Researcher: The site on this target, a DUF3244 domain-containing protein from Segatella, is mostly beta strand, with backbone groups to hydrogen-bond and a mix of aromatic, aliphatic and polar side chains to cover. How does a nanobody satisfy both?

The target is: MRMPSITRVSADYENGLITVDVKGYTGGVQVFVSDPQGNVVGYTISSVTNNGIVTLNLGSLSEGDYTLNIVLDSATYYGQFDA

The starting nanobody is: DVQLVESGGGLVQAGGSLRVSCAASGRTSSIQAVGWFRQAPGKEREFVAAIELRRGSTYYADSVKGRFTISRDSAKNTVYLQMNSLKPEDTAVYYCAAILPKDFFNINDEDEYNYWGQGTQVTVSS

Folding the sequences together gives this model.
């Protein structure tokens, strides 16, 4: 039995680019990335209708462990990646 | 293994304040985030607030923003939820829960949380 998958969010980091895939959601999407010291190094606000791709180009990042936040209307997704 | 114990629940008048605590024991160095959820009679359990312990980032449900504050005392392995301007609709059993490290998760989703306390009752009278 397929359970509710009304809103689905996934993210990928490759070569300085964050790609966020949002499904089953209409509304604003904020994406931001913080470095190991907590400084925001990338930020974007977008909107999606039903489905959408949001990208954030970070360029070259110093080596380290980064934090990704994706904020929808009533949900926040937390991620980590190494650069 | 991690054990979580809530305390500080009780009866309070509308407009009042209450602080609930979540004491963690066991392998607490492995906890990445602590969240508070609540369940009112006849309702689904819902997200209230969370704190991510590595960076100290905090997250709140819209219904409690500006009224509730989550914080921690790392020395005591305890997370607090300060609840101000309480309303009758805040009446619920409050649960704390912990997330073990993972690369990507919805901090609002109870299914992400690996360990749960038994709950503490908060009752707000009108």
């Amino acid at each position: 039995m397929r359970m509710p998958s009304i809103t689905r969010v996934s993210a990928d980091y490759e070569n300085g680019l964050i790609t966020v895939d949002v499904k089953g959601y209409t509304g604003g999407v904020q994406v931001f990335v913080s470095d190991p010291q907590g400084n925001v190094v990338g930020y974007t606000i977008s909107s999606v209708t039903n489905n959408g791709i949001v990208t954030l180009n970070l360029g070259s990042l110093s080596e380290g462990d980064y934090t990704l936040n994706i904020v929808l209307d009533s949900a926040t997704y937390y991620g980590q990646f190494d650069a | 293994d991690v054990q979580l114990v809530e305390s500080g629940g009780g009866l309070v008048q509308a407009g009042g304040s209450l602080r609930v605590s979540c004491a963690a024991s066991g392998r607490t160095s492995s906890i990445q985030a602590v969240g508070w959820f609540r369940q009112a009679p006849g309702k689904e359990r819902e997200f209230v607030a969370a704190i991510e312990l590595r960076r100290g980032s905090t997250y709140y449900a819209d219904s409690v923003k500006g009224r509730f504050t989550i914080s921690r005392d790392s020395a005591k392995n305890t997370v607090y939820l300060q609840m101000n301007s309480l309303k009758p609709e805040d009446t619920a059993v409050y649960y704390c829960a912990a997330i073990l490290p993972k690369d990507f998760f919805n901090i609002n989703d109870e299914d992400e949380y690996n360990y749960w306390g038994q709950g503490t009752q908060v009752t707000v009278s009108s």

Modeller: Its CDR3 pairs backbone to backbone with the target strand from Thr76 to Gln80, while CDR2 reaches Asp65, Thr67 and Asn69. Numbering is sequential along each chain, not an antibody scheme. All structures and outcomes here are unverified predictions from a structural model.

Researcher: Take E52W/F104Y. Binder Glu52, in CDR2, rests on target Tyr78, and Phe104, in CDR3, nestles among target Val9, Ser10, Ala11, Ile70 and Tyr77. Is predicted binding stronger or weaker?

Modeller: Much weaker. No reliable pose emerges. Added bulk could be at fault at either position, so the starting nanobody remains the working design.

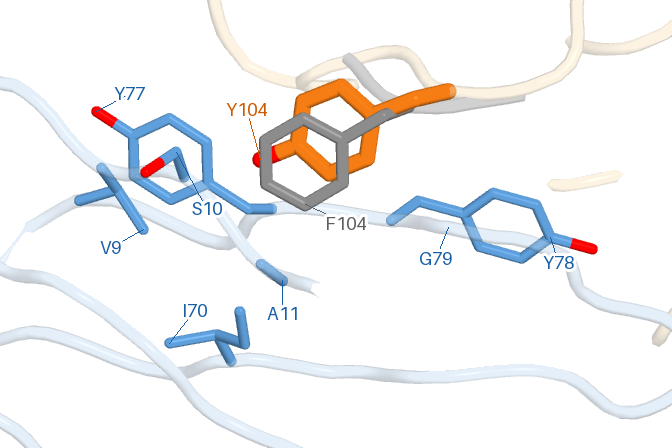
F104Y laid onto the earlier pose near target Val9, Ile70 and Tyr77, with old side chain gray, new orange and target blue. The close-ups each come from a single predicted structure, whose polar contacts are dashed; the discussion ignores those that don't recur across predictions.

Researcher: Binder Asn106, in CDR3, lies against target Tyr77. Can N106S out-bind the working design?

Modeller: No, it is predicted to fall short. Serine still touches Tyr77, and binder Asn108 gains a hydrogen bond to the target's Ser74 backbone, but the smaller side chain may cover the ring less well.

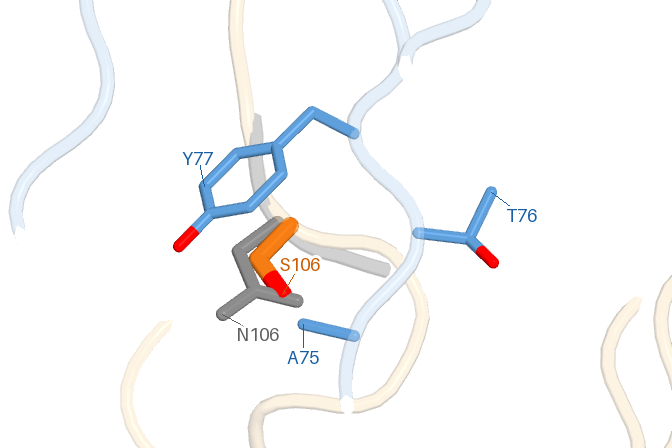
N106S beside target Ala75, Thr76 and Tyr77.

Researcher: Consider I107Y. Binder Ile107 pairs its backbone with target Thr76 and leans on that residue. Does the replacement raise, lower or preserve predicted binding?

Modeller: It lowers it sharply. Tyrosine keeps those contacts and reaches target Tyr78, which binder Gln32 also engages, but Phe104 loses target Ala11. The larger ring may shift the loop's seating.

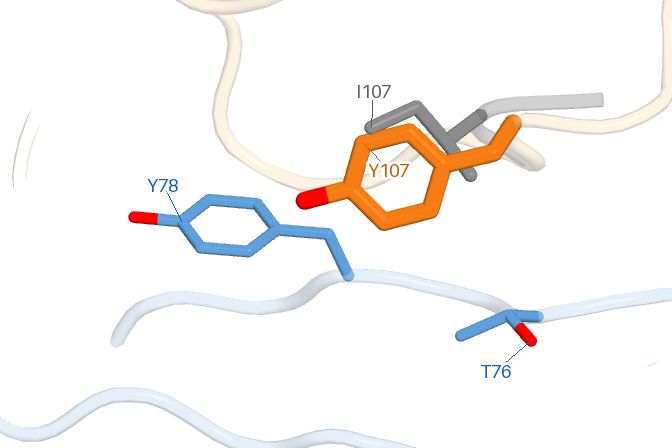
I107Y beside target Thr76 and Tyr78.

Researcher: Does F104Y alone, within that pocket between target Val9 and Tyr77, tighten or loosen the modelled complex?

Modeller: It loosens it greatly, leaving no dependable pose. Only a hydroxyl is added, which suggests that this largely nonpolar pocket poorly accommodates a polar tip.

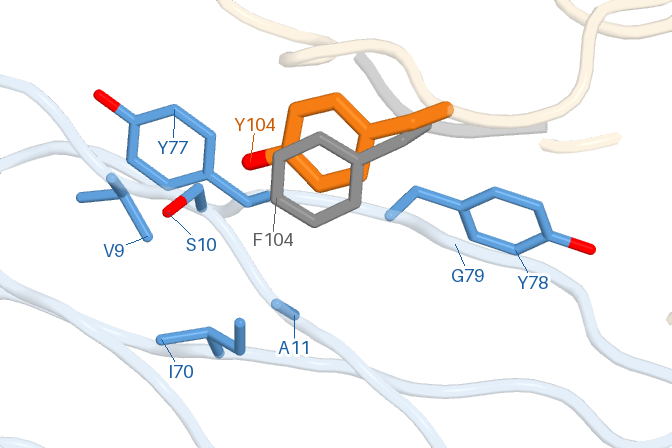
F104Y laid onto the earlier pose among target Val9, Ala11, Ile70 and Tyr77.

Researcher: Binder Glu52 meets target Tyr78, and Asp103 pairs its backbone with target Gln80. Should E52Q/D103Y go into affinity maturation?

Modeller: No, it is predicted to undermine binding badly. Gln52 adds a hydrogen bond to Tyr78, Tyr103 keeps the backbone pairing, and binder Arg55 settles closer against target Thr67. These contacts don't explain the loss.

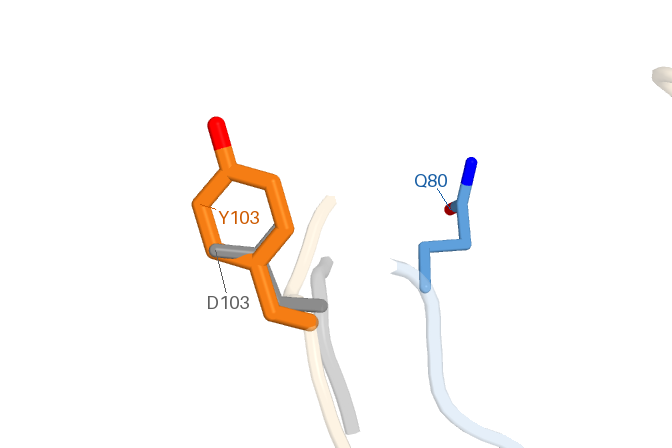
D103Y beside target Gln80.

Researcher: Binder Phe105 and Ile107 meet target Tyr78 and Thr76 respectively, through both backbone bonds and packing. Does predicted binding get worse or better with F105I/I107A?

Modeller: Much worse, most likely, with no convincing pose. Both side chains shrink, which probably strips nonpolar cover from the paired strands, though their shares can't be separated.

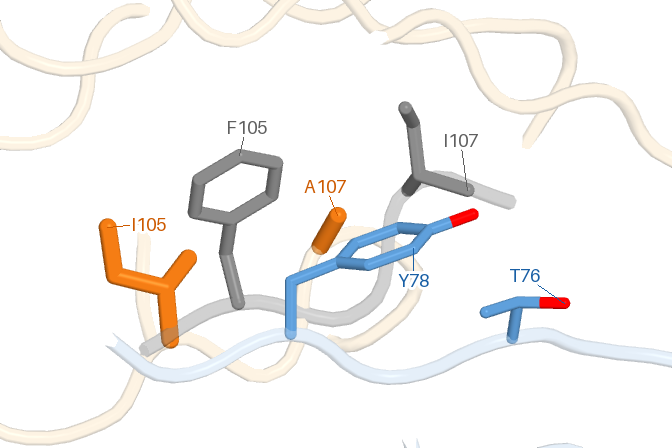
F105I/I107A near target Thr76 and Tyr78.

Researcher: E52Y/I107E changes the binder residues lying on target Tyr78 and Thr76. Is it expected to bind more strongly or more weakly?

Modeller: Far more weakly, and its placement is uncertain. A ring at 52 may crowd Tyr78, or a charge at 107 may be costly to bury.

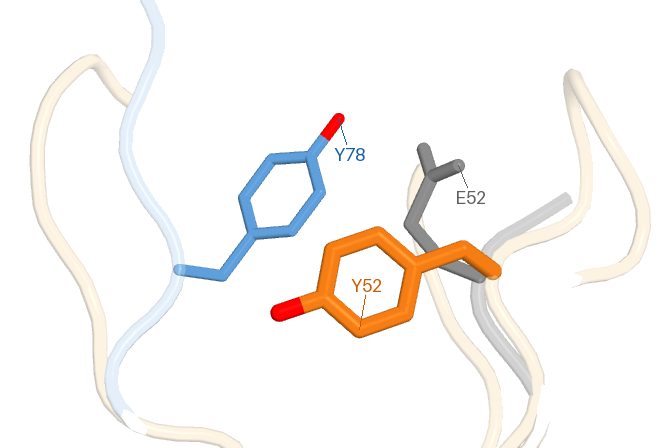
E52Y laid onto the earlier pose beside target Tyr78.

Researcher: Binder Asp103 pairs with target Gln80, and Asn106 touches target Tyr77. Can D103N/N106K beat the working design?

Modeller: No, its predicted binding is weaker. Both contacts survive, Lys106 also reaches target Ala75, and binder Asn108 bonds to the Ser74 backbone. However, Phe104 loses target Ala11, perhaps because the loop shifts. Neither replacement is isolated.

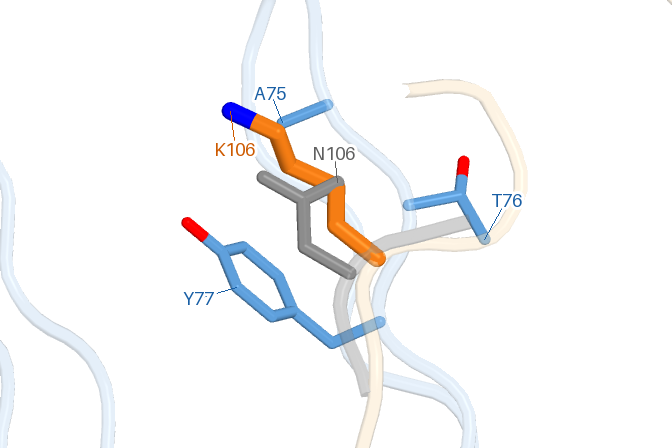
N106K beside target Ala75, Thr76 and Tyr77.

Researcher: Consider F104N/N106L, replacing the binder's pocket phenylalanine and its neighbour on target Tyr77. What happens to modelled binding?

Modeller: It drops steeply, and the nanobody docks differently. Asn104 moves to target Phe81, while Leu106 takes over Val9, Ser10 and Ala11. That patch seems to draw whichever nonpolar side chain is available.

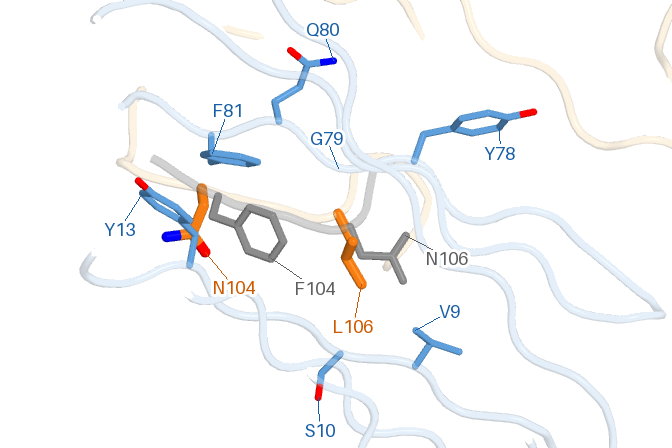
F104N/N106L with the old binder laid onto the new pose, near target Val9, Ser10 and Phe81.

Researcher: Binder Lys102 only grazes target Gln80, while Phe104 fills the pocket. Does K102Y/F104N tighten or loosen the computed complex?

Modeller: It loosens it severely, and no trustworthy pose remains. Losing the pocket ring is the likelier cause, since both Asn104 variants fare badly, but Tyr102 could contribute.

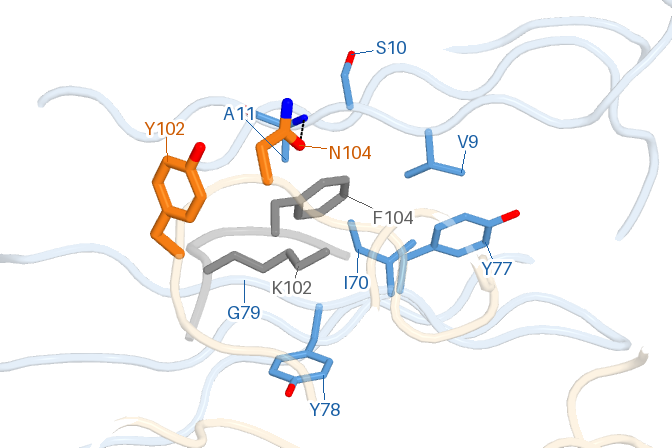
K102Y/F104N near target Val9, Ala11, Ile70 and Tyr77.

Researcher: Should K102R, at that same glancing contact with target Gln80, go into affinity maturation?

Modeller: It is optional, as predicted binding is about the same. Arginine also just brushes Gln80, and binder Asn106 gains a hydrogen bond to target Tyr77. A peripheral position plausibly accepts either cation. The working design keeps lysine.

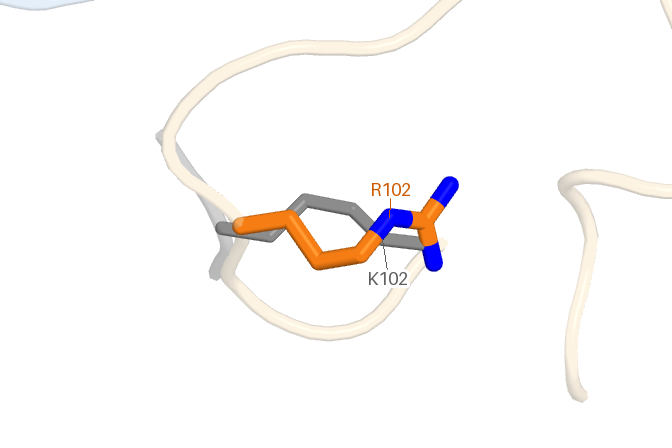
K102R, with no target residue close enough to be drawn.

Researcher: Binder Asp103 holds target Gln80 through its backbone. Is binding expected to get worse or better with D103K?

Modeller: Better, most likely, and this becomes the working design. The backbone bond is unchanged, so contacts don't explain the gain. Reversing the charge may suit a target that is acidic overall, although the earlier paired replacements removed this aspartate without a net benefit.

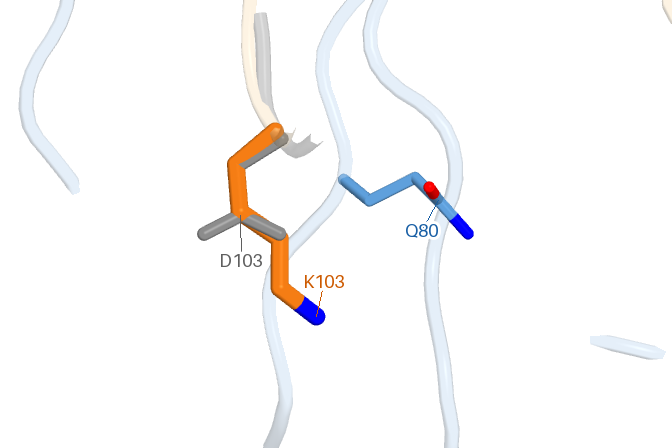
D103K beside target Gln80.

Researcher: Binder Asn108 touches target Ala75 and hydrogen-bonds to the Thr76 backbone. Stronger or weaker predicted binding for N108Y?

Modeller: Much weaker, without a credible pose. A compact amide probably fits this end of the strand, where a bulky ring cannot readily make the same bond.

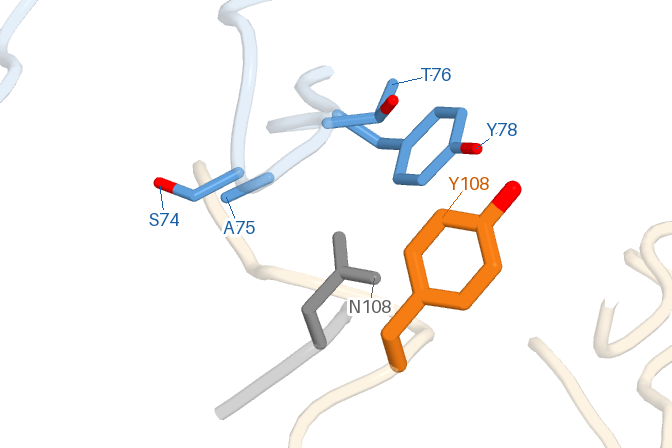
N108Y near target Ser74, Ala75, Thr76 and Tyr78.

Researcher: In the working design's CDR1, Gln32 now only skims target Tyr78 and Gln80, and Ala33 has no lasting contact. Can Q32A/A33M out-bind it?

Modeller: Yes, according to the prediction, and both replacements join Lys103 in the working design. Ala32 stays clear of the target, while Met33 and binder Ile107 now press against Tyr78. Enclosing that ring in nonpolar groups may help, though neither replacement is tested alone.

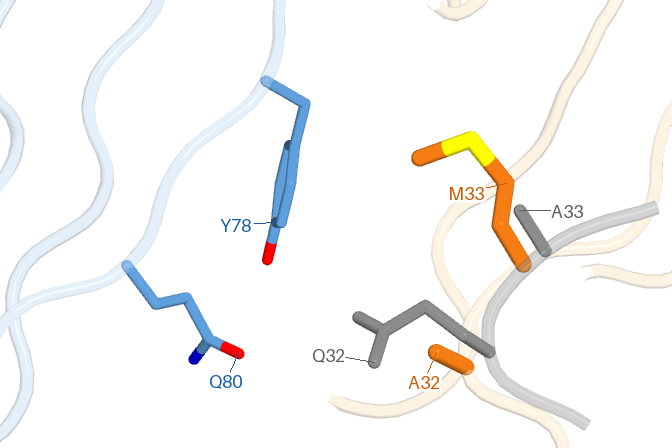
Q32A/A33M near target Tyr78 and Gln80.

Researcher: Consider R54F/F104W. Binder Arg54 forms a salt bridge with target Asp65, and Phe104 occupies the pocket. Does predicted binding rise, fall or hold?

Modeller: It falls. Trp104 keeps the pocket contacts and adds target Tyr78 and Gly79, and binder Arg55 bonds to the target's Pro36 backbone. But Phe54 makes no stable contact, and Met33 leaves Tyr78. The lost salt bridge or the larger ring could be responsible.

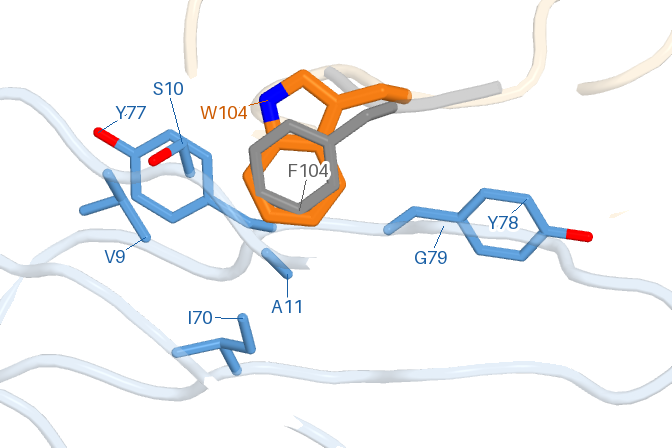
F104W among target Val9, Ile70, Tyr77, Tyr78 and Gly79.

Researcher: Binder Phe104 sits in the pocket and Phe105 lies along target Tyr78. Does F104Y/F105Y tighten or loosen the modelled complex?

Modeller: It loosens it markedly. Tyr105 keeps its contacts, and binder Arg55 moves against target Thr67. Tyr104 hydrogen-bonds to the target's Val9 backbone but loses Ala11. As with F104Y alone, the hydroxyl may cost more to bury than it repays.

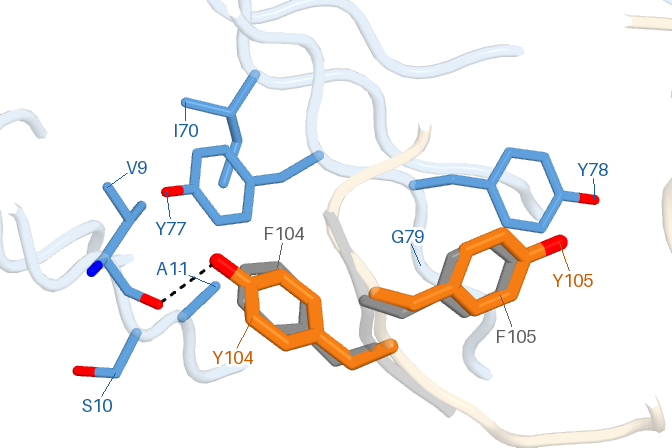
F104Y/F105Y near target Val9, Ile70, Tyr77 and Tyr78.

Researcher: Binder Arg55 hydrogen-bonds to target Thr67 and the backbones of Asp35 and Asp65, and rests on Pro36. Should R55L/F104R, which also replaces the pocket ring, go into affinity maturation?

Modeller: No, it is expected to damage binding heavily, and no settled pose appears. Leucine's side chain cannot make those bonds, and arginine brings charge to a nonpolar pocket. Either could suffice.

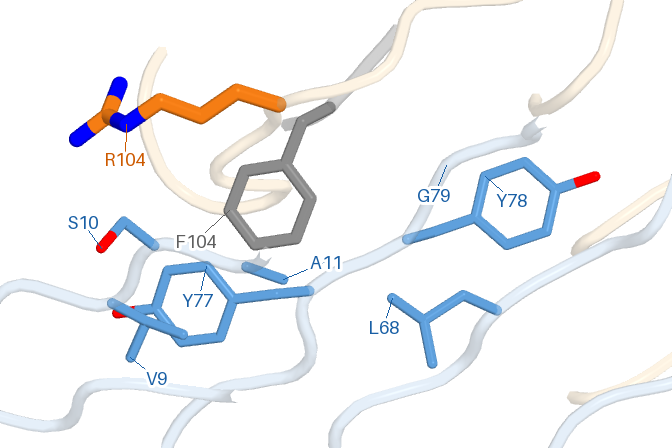
F104R near target Val9, Ala11, Leu68 and Tyr77.

Researcher: With R54K, at the binder's salt bridge to target Asp65, does predicted binding get worse or better?

Modeller: Most likely neither. Lysine keeps the bridge, suggesting that the charge matters more than the group carrying it. The working design retains arginine.

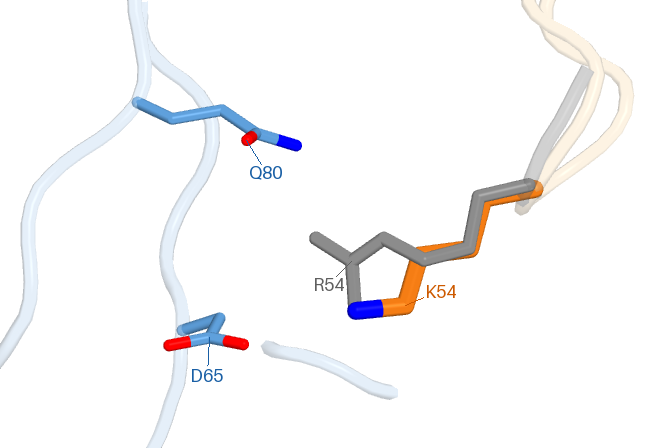
R54K beside target Asp65 and Gln80.

Researcher: Which design is best overall?

Modeller: The one carrying Q32A/A33M/D103K. It is predicted to bind far better than the start, with a confidently modelled interface.

Its sequence is: DVQLVESGGGLVQAGGSLRVSCAASGRTSSIAMVGWFRQAPGKEREFVAAIELRRGSTYYADSVKGRFTISRDSAKNTVYLQMNSLKPEDTAVYYCAAILPKKFFNINDEDEYNYWGQGTQVTVSS

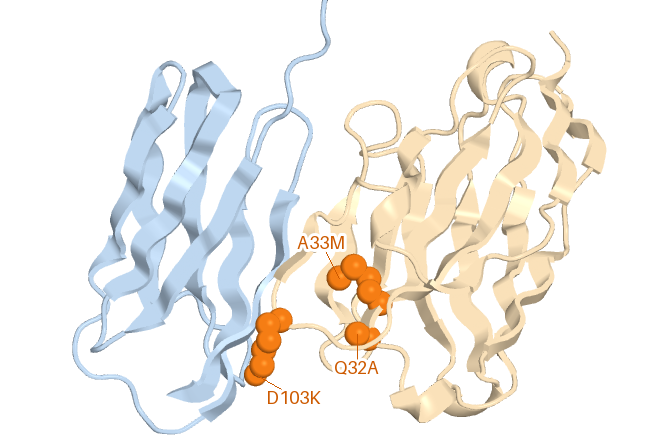
The whole final complex, with target pale blue, binder pale orange and side chains that differ from the start as orange spheres.

Researcher: What does this target want from a binder?

Modeller: The predictions favor a CDR3 whose residues 103, 105 and 107 pair backbones with target Gln80, Tyr78 and Thr76. They favor phenylalanine at 104 for the pocket formed by target Val9, Ser10, Ala11, Ile70 and Tyr77, and nonpolar cover for Tyr78 from binder Phe105, Ile107 and Met33, the last introduced with Ala32. Lysine is preferred to aspartate at 103, and asparagine suits 106 and 108.

In CDR2, the favored design has either arginine or lysine at 54 facing target Asp65, and keeps Glu52 against target Tyr78, Arg55's hydrogen-bond network and Tyr59's bond to target Asn69. The predictions argue against polar or charged side chains at 104, tyrosine at 107 or 108, and shrinking 105 and 107 together. Extra contacts are no guide by themselves, since several variants gain them and are still predicted to bind more weakly.